# Side-chain changes in a minibinder against a zeta toxin family protein

A tyrosine, with a broad ring to lean on and a hydroxyl for hydrogen bonding, stands on one helix of the target, a zeta toxin family protein from a Geminicoccaceae bacterium. The site around it spans helices and loops, and the binder is a 68-residue miniprotein.

Target sequence: MTEALRPVMTVIAGPNGSGKTTLAKKLLGHGWTRGAAYINADEIARDRFGDWNSPQAVVQAAEYADELRTTFLENGENFAYETVFSTQKRIDDLTRAQNAGFFIRFFFVATADPSINIARVIRRVQSGGHDVPKEKIVERYHRSVANLLRALRIADRAYVIDNSADDCDPQMLYRTVSGRIRRRYGDELPNWSNAAFSVLPRDDAAPGALSPGSGPS

Starting binder: MFTKKELKKIIRKSKGLAKFFARRYEDPSIRVTYTIALDRKNRKVIVRYRLFNAKGEEIQSFDVELEV

All structures and outcomes here come from computer predictions, and none is measured. Each candidate makes one change to the running best, which at first is the starting binder.

## 1. p.Arg48Glu

Does p.Arg48Glu give this binder better predicted affinity than the running best has?

Result: No, predicted affinity is far poorer. On the binder's second strand, Arg48 forms salt bridges with target Glu43 and Asp47 and rests against Ile44. With glutamate, the binder cannot be placed reliably. A negative charge facing these acids probably turns attraction into repulsion.

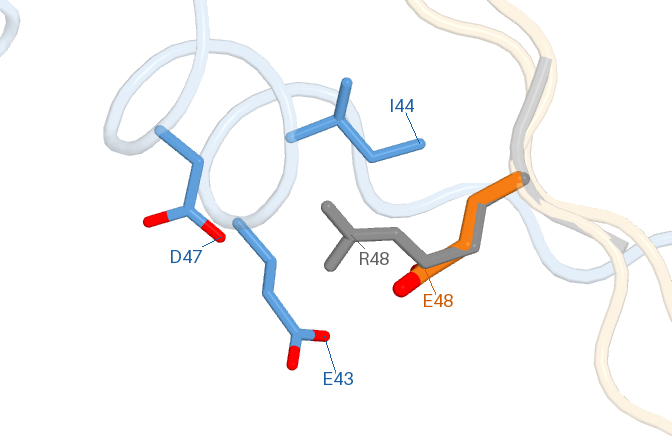
Close-up of p.Arg48Glu by target Glu43, Ile44 and Asp47, with the old side chain gray, the new one orange and target residues blue. The close-ups each come from a single predicted structure, whose polar contacts are dashed; the text follows the consensus of the predictions, so the two can differ.

## 2. p.Phe52Leu

Is my colleague right that p.Phe52Leu is expected to bind more poorly than the running best?

Result: Yes, predicted binding is much weaker. Binder Phe52, also on the second strand, lies against target Leu28 and Gly29. The leucine variant has no trustworthy modelled position. Glycine leaves backbone exposed, which a flat ring may cover better than a shorter, branched chain.

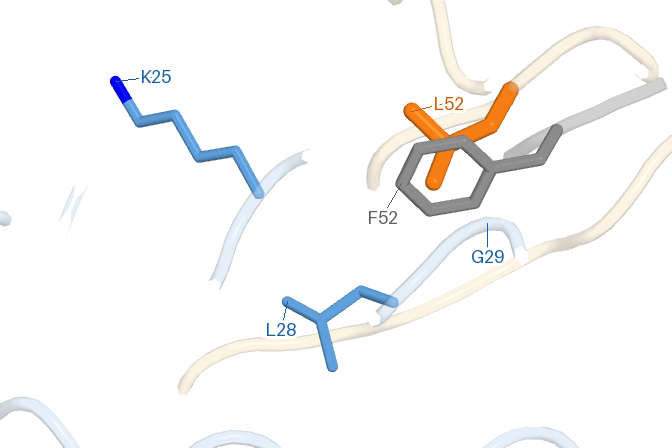
p.Phe52Leu near target Lys25, Leu28 and Gly29.

## 3. p.Asp63Asn

I am working through a panel of designs: is p.Asp63Asn predicted to make the binder stick better?

Result: No, it makes predicted binding far worse. Asp63, on the binder's third strand, forms a salt bridge with target Arg48. Asparagine keeps the shape but removes the charge, and the binding arrangement becomes uncertain. This suggests that the charge pairing matters.

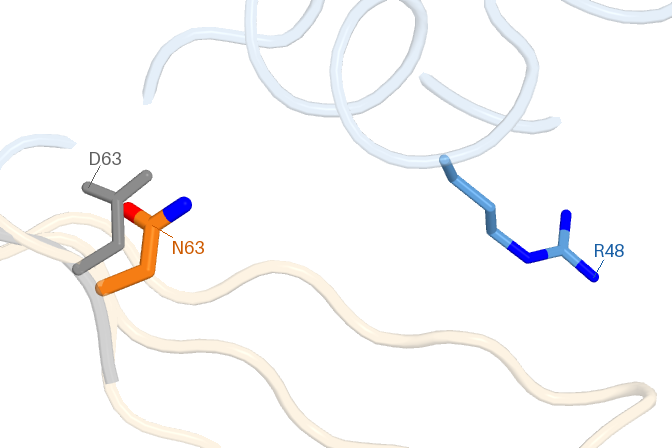
p.Asp63Asn beside target Arg48.

## 4. p.Tyr34Met

Does p.Tyr34Met favour or disfavour binding in the prediction?

Result: It strongly disfavours predicted binding. Tyr34, on the binder's first strand, contacts target Ala37 and hydrogen bonds to Tyr38, backbone to backbone. Methionine yields no dependable complex. Since it offers the same backbone groups, the ring may be what supports this strand pairing.

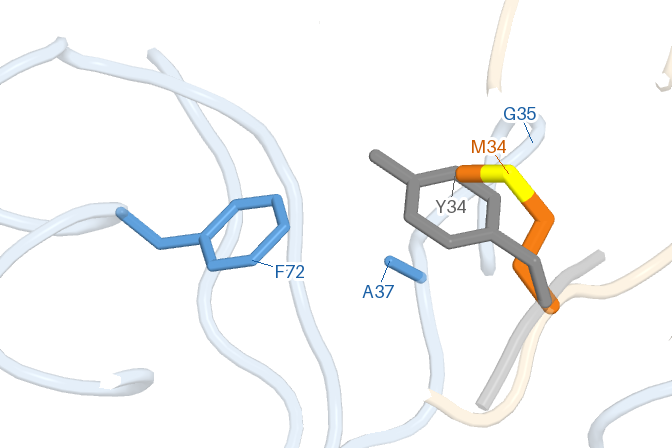
p.Tyr34Met near target Gly35, Ala37 and Phe72.

## 5. p.Ile11Tyr

Can I order p.Ile11Tyr without expecting to lose binding?

Result: No, predicted binding drops sharply. Ile11, on the binder's first helix, nestles against target Leu68, Thr71 and Phe72. With tyrosine, it is unclear how the proteins would meet. The ring is probably too bulky for this largely nonpolar patch.

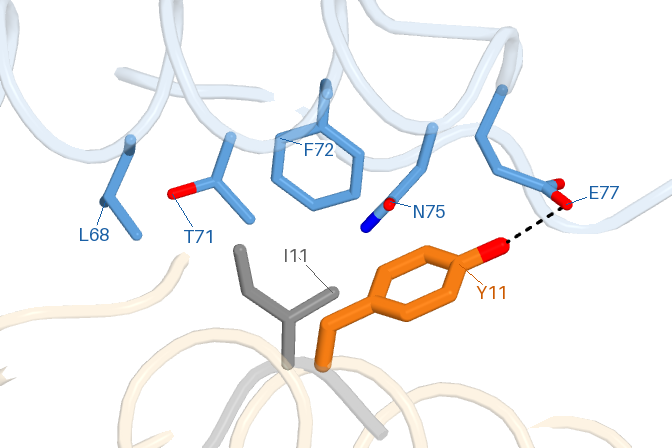
p.Ile11Tyr with target Leu68, Thr71 and Phe72.

## 6. p.Arg31Lys

Does p.Arg31Lys give better predicted affinity than the running best has?

Result: No, predicted affinity is poorer. On the binder's first strand, Arg31 hydrogen bonds to the backbone of target Gly29 and touches Gly31. Lysine loses these contacts and lies against target Arg34. Positive charge alone seems insufficient, perhaps because lysine lacks arginine's flat hydrogen-bonding end.

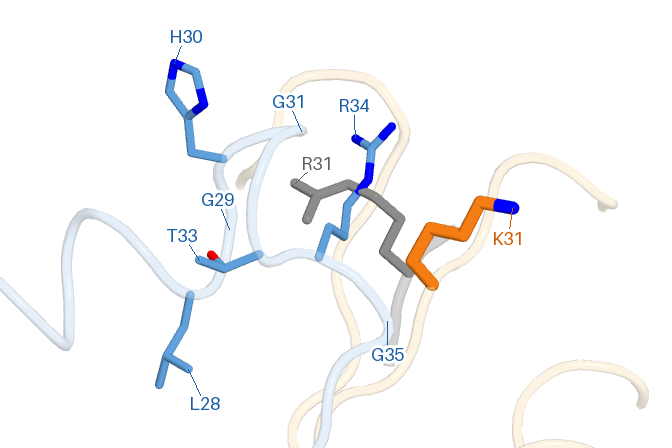
p.Arg31Lys near target Gly29, Gly31 and Arg34.

## 7. p.Lys15Leu

My colleague expects p.Lys15Leu to bind more poorly than the running best. Do you agree?

Result: Yes, predicted binding is weaker. Lys15, on the binder's first helix, lies along target Glu77 and forms a salt bridge with it. Leucine keeps the contact but cannot pair with the charge. New packing by binder Tyr34 and Ile36 on target Phe72 apparently does not compensate.

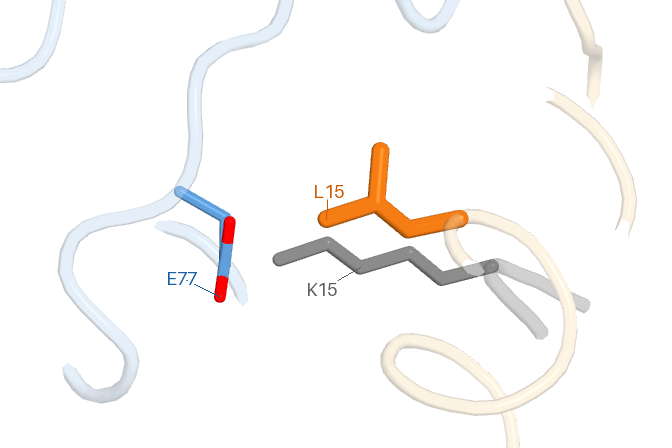
p.Lys15Leu beside target Glu77.

## 8. p.Tyr34Lys

In your view, is p.Tyr34Lys predicted to make the binder stick better?

Result: No, predicted binding is much worse. Lysine replaces the ring that rests on target Ala37, beside the backbone pairing with Tyr38, and no reliable arrangement emerges. Both a neutral and a charged flexible chain fare badly here, which points to a need for the ring.

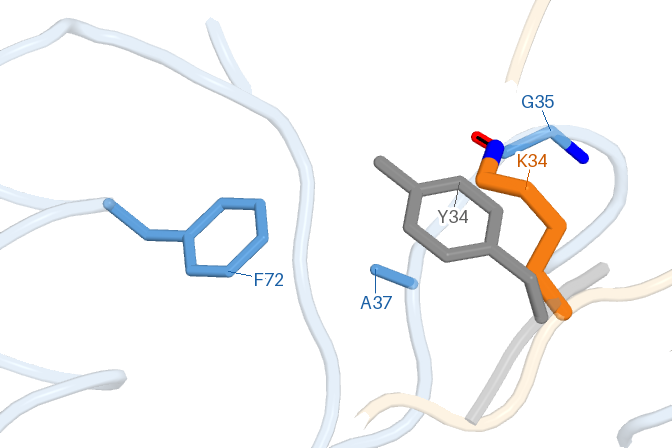
p.Tyr34Lys near target Gly35, Ala37 and Phe72.

## 9. p.Ile46Ala

Would you say p.Ile46Ala favours or disfavours modelled binding?

Result: It disfavours modelled binding. Ile46, on the binder's second strand, presses against target Ile44 and Phe49, which alanine hardly reaches. Other contacts shift too, but the likely cost is leaving these hydrophobic residues less covered.

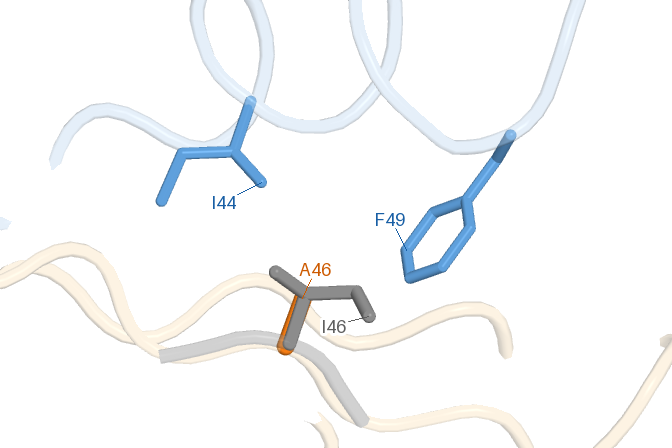
p.Ile46Ala facing target Ile44 and Phe49.

## 10. p.Arg48Ile

Can I order p.Arg48Ile and expect to keep binding?

Result: No, predicted binding falls steeply. Isoleucine could in principle retain contact with target Ile44, but it cannot form salt bridges with Glu43 and Asp47, and the modelled complex is unreliable. Together with the glutamate variant, this suggests that avoiding repulsion is not enough and that binder position 48 needs positive charge.

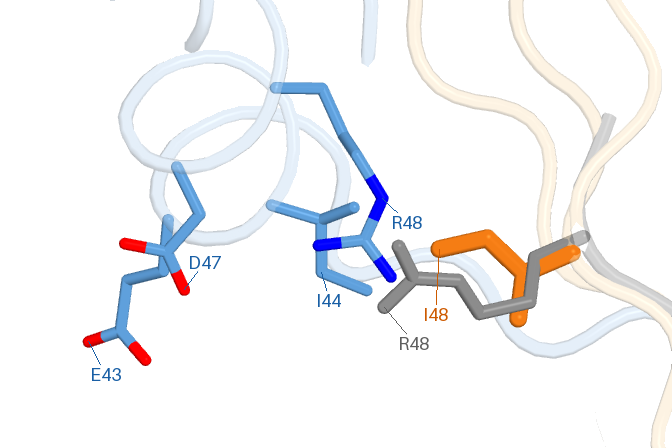
p.Arg48Ile near target Glu43, Ile44 and Asp47.

## 11. p.Ile11Val

Does p.Ile11Val give better predicted affinity than the running best has?

Result: Yes, predicted affinity is better, and this candidate becomes the running best. Valine keeps isoleucine's contacts with target Thr71 and Phe72 but gives up Leu68. Binder Tyr34 now reaches Phe72, while a few contacts elsewhere lapse. Given the tyrosine result, space at position 11 seems tight, and a smaller side chain may let its neighbours settle.

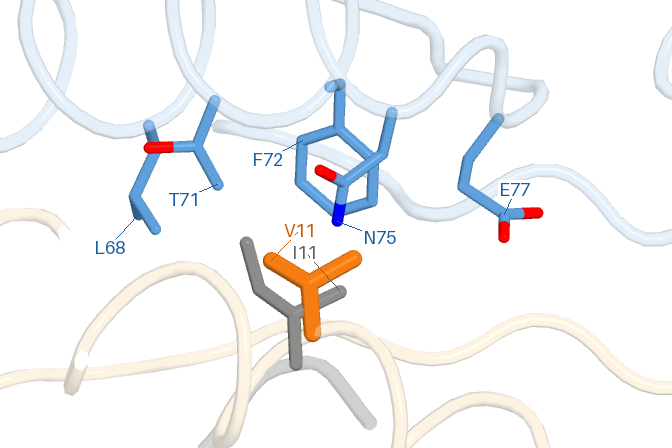
p.Ile11Val with target Leu68, Thr71 and Phe72.

## 12. p.Val32Ala

Is it true, as my colleague thinks, that p.Val32Ala is expected to bind more poorly than the running best?

Result: Yes, predicted binding is weaker. Val32, on the binder's first strand, only grazes target Gly35 and Ala36, and alanine grazes just Gly35. Such faint contacts explain little. Valine favours strands more than alanine does, so it may help hold the binder's shape.

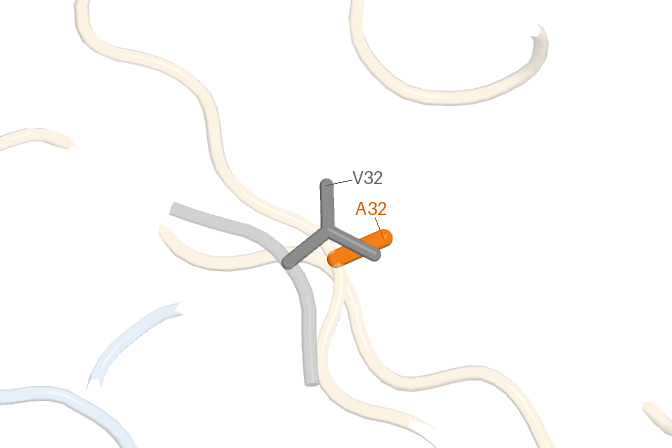
p.Val32Ala, with no target residue close enough to draw.

## 13. p.Arg40His

For my panel, is p.Arg40His predicted to make the binder stick better?

Result: No, predicted binding stays roughly where it is, and the change is not kept. In the running best, binder loop residue Arg40 forms a salt bridge with target Glu63, and both lies against and hydrogen bonds to Tyr64. Histidine loses the bridge, keeps packing and hydrogen bonding with Tyr64, and adds contact with Gln60. The bridge therefore looks replaceable.

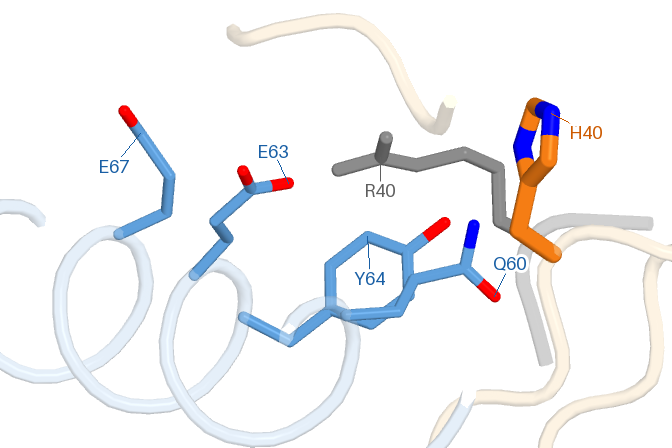
p.Arg40His near target Gln60, Glu63 and Tyr64.

## 14. p.Asp63Glu

Does the prediction show p.Asp63Glu favouring or disfavouring binding?

Result: It heavily disfavours predicted binding. Glutamate retains the charge with which binder Asp63 pairs with target Arg48, yet the binder's placement becomes doubtful. Since asparagine also fares badly, the position appears to need both aspartate's charge and its short reach.

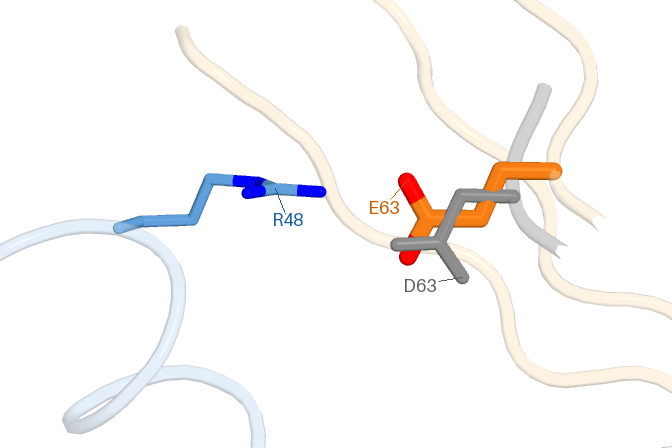
p.Asp63Glu beside target Arg48.

## 15. p.Ala37Gly

Can I order p.Ala37Gly without an expected loss of binding?

Result: Yes, predicted binding holds about steady, so the running best stays. Ala37, on the binder's first strand, touches target Ile44 and Phe49, while glycine scarcely does. Binder Ile46 gains contact with target Arg48, and binder Arg48 gains a salt bridge with target Glu43, which may offset the lost methyl group.

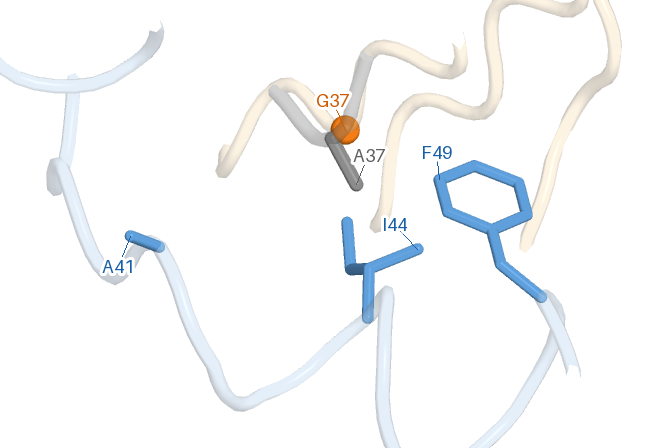
p.Ala37Gly near target Ala41, Ile44 and Phe49.

## 16. p.Arg31His

Does p.Arg31His give better predicted affinity than the running best has?

Result: Yes, predicted affinity is better, and the change is carried forward alongside Val11. In the running best, binder Arg31 merely rests on target Gly31. Histidine hydrogen bonds to the backbone of target Leu28 and lies against Gly29 and Arg34. The backbones of binder Pro28 and Ile30 also gain hydrogen bonds to Arg34. A compact, mostly neutral ring may suit this spot beside an arginine better than either long, positive chain.

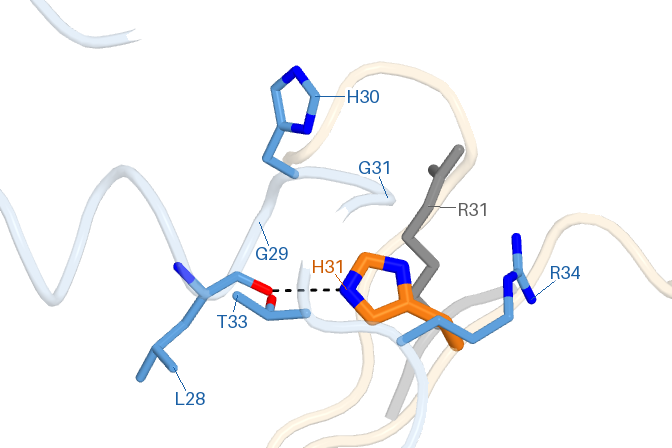
p.Arg31His near target Leu28, Gly29, Gly31 and Arg34.

## 17. p.Ile30Val

My colleague expects p.Ile30Val to bind more poorly than the running best. Is that so?

Result: No, predicted binding is comparable, and Ile30 stays. This binder loop residue hydrogen bonds to target Arg34 through its backbone, and valine does likewise. That probably explains why trimming the side chain matters little.

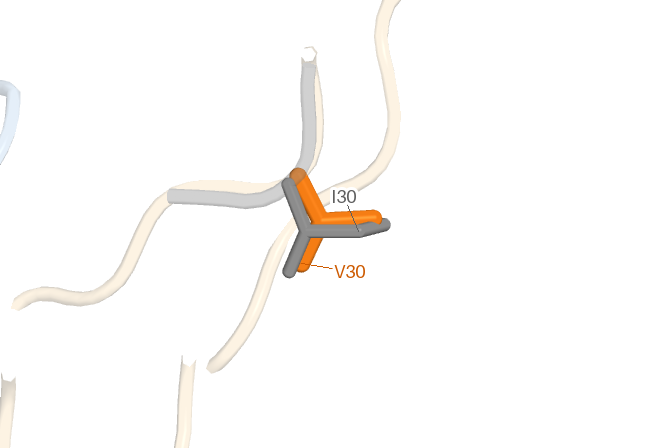
p.Ile30Val, with no target residue near enough to show.

## 18. p.Phe52Arg

Is p.Phe52Arg predicted to make the binder stick better?

Result: No, it makes predicted binding worse. Arginine keeps phenylalanine's contact with target Leu28 and adds a hydrogen bond to its backbone, but no longer covers Gly29. Elsewhere, binder Phe2 loses its packing against target Tyr64. As with leucine, the aromatic face seems hard to replace.

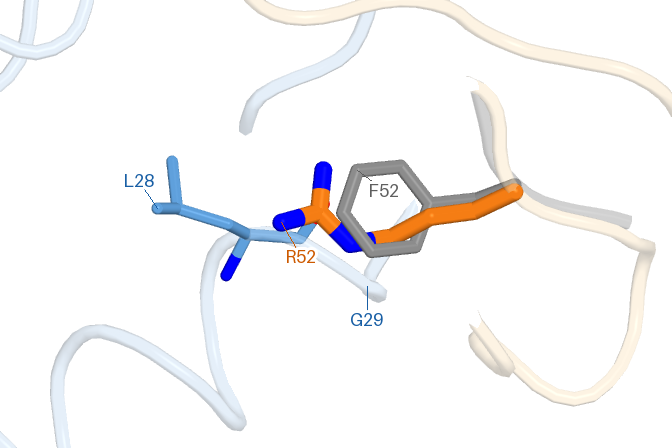
p.Phe52Arg beside target Leu28 and Gly29.

## What does this target want from a binder?

The best design overall is candidate 16, carrying p.Ile11Val and p.Arg31His. It is predicted to bind far better than the starting binder, with a confidently modelled interface.

Final binder: MFTKKELKKIVRKSKGLAKFFARRYEDPSIHVTYTIALDRKNRKVIVRYRLFNAKGEEIQSFDVELEV

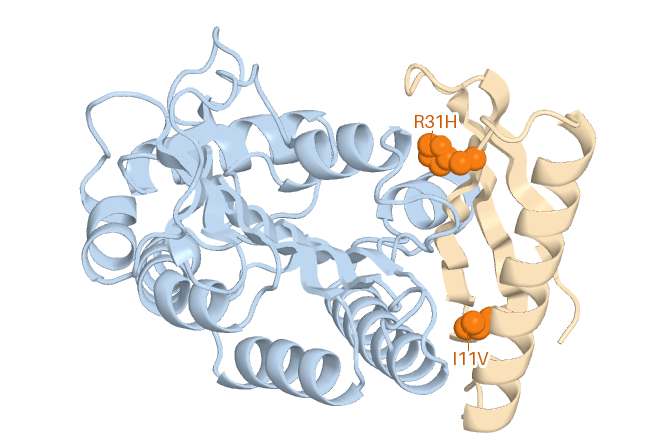
The final complex, with the target pale blue, the binder pale orange and the side chains that differ from the start as orange spheres.

The predictions favour matched charges: binder Arg48 by target Asp47 and Glu43, binder Asp63 against target Arg48, and binder Lys15 against target Glu77. They favour aromatic rings at binder position 34, where the first strand pairs with the target's backbone, and at position 52, over target Leu28 and Gly29.

They also favour careful sizing. The binder does best with a small valine at 11 against target Thr71 and Phe72, an isoleucine at 46 covering target Ile44 and Phe49, and a strand-friendly valine at 32. Histidine at 31 suits the backbone of target Leu28 and the nearby Arg34. Binder positions 30, 37 and 40 tolerate the substitutions tried.

In the binder, the predictions argue against removing or reversing the paired charges, lengthening Asp63, replacing the rings at 34 and 52 with non-aromatic chains, crowding position 11, placing lysine at 31, or cutting 32 or 46 down to alanine.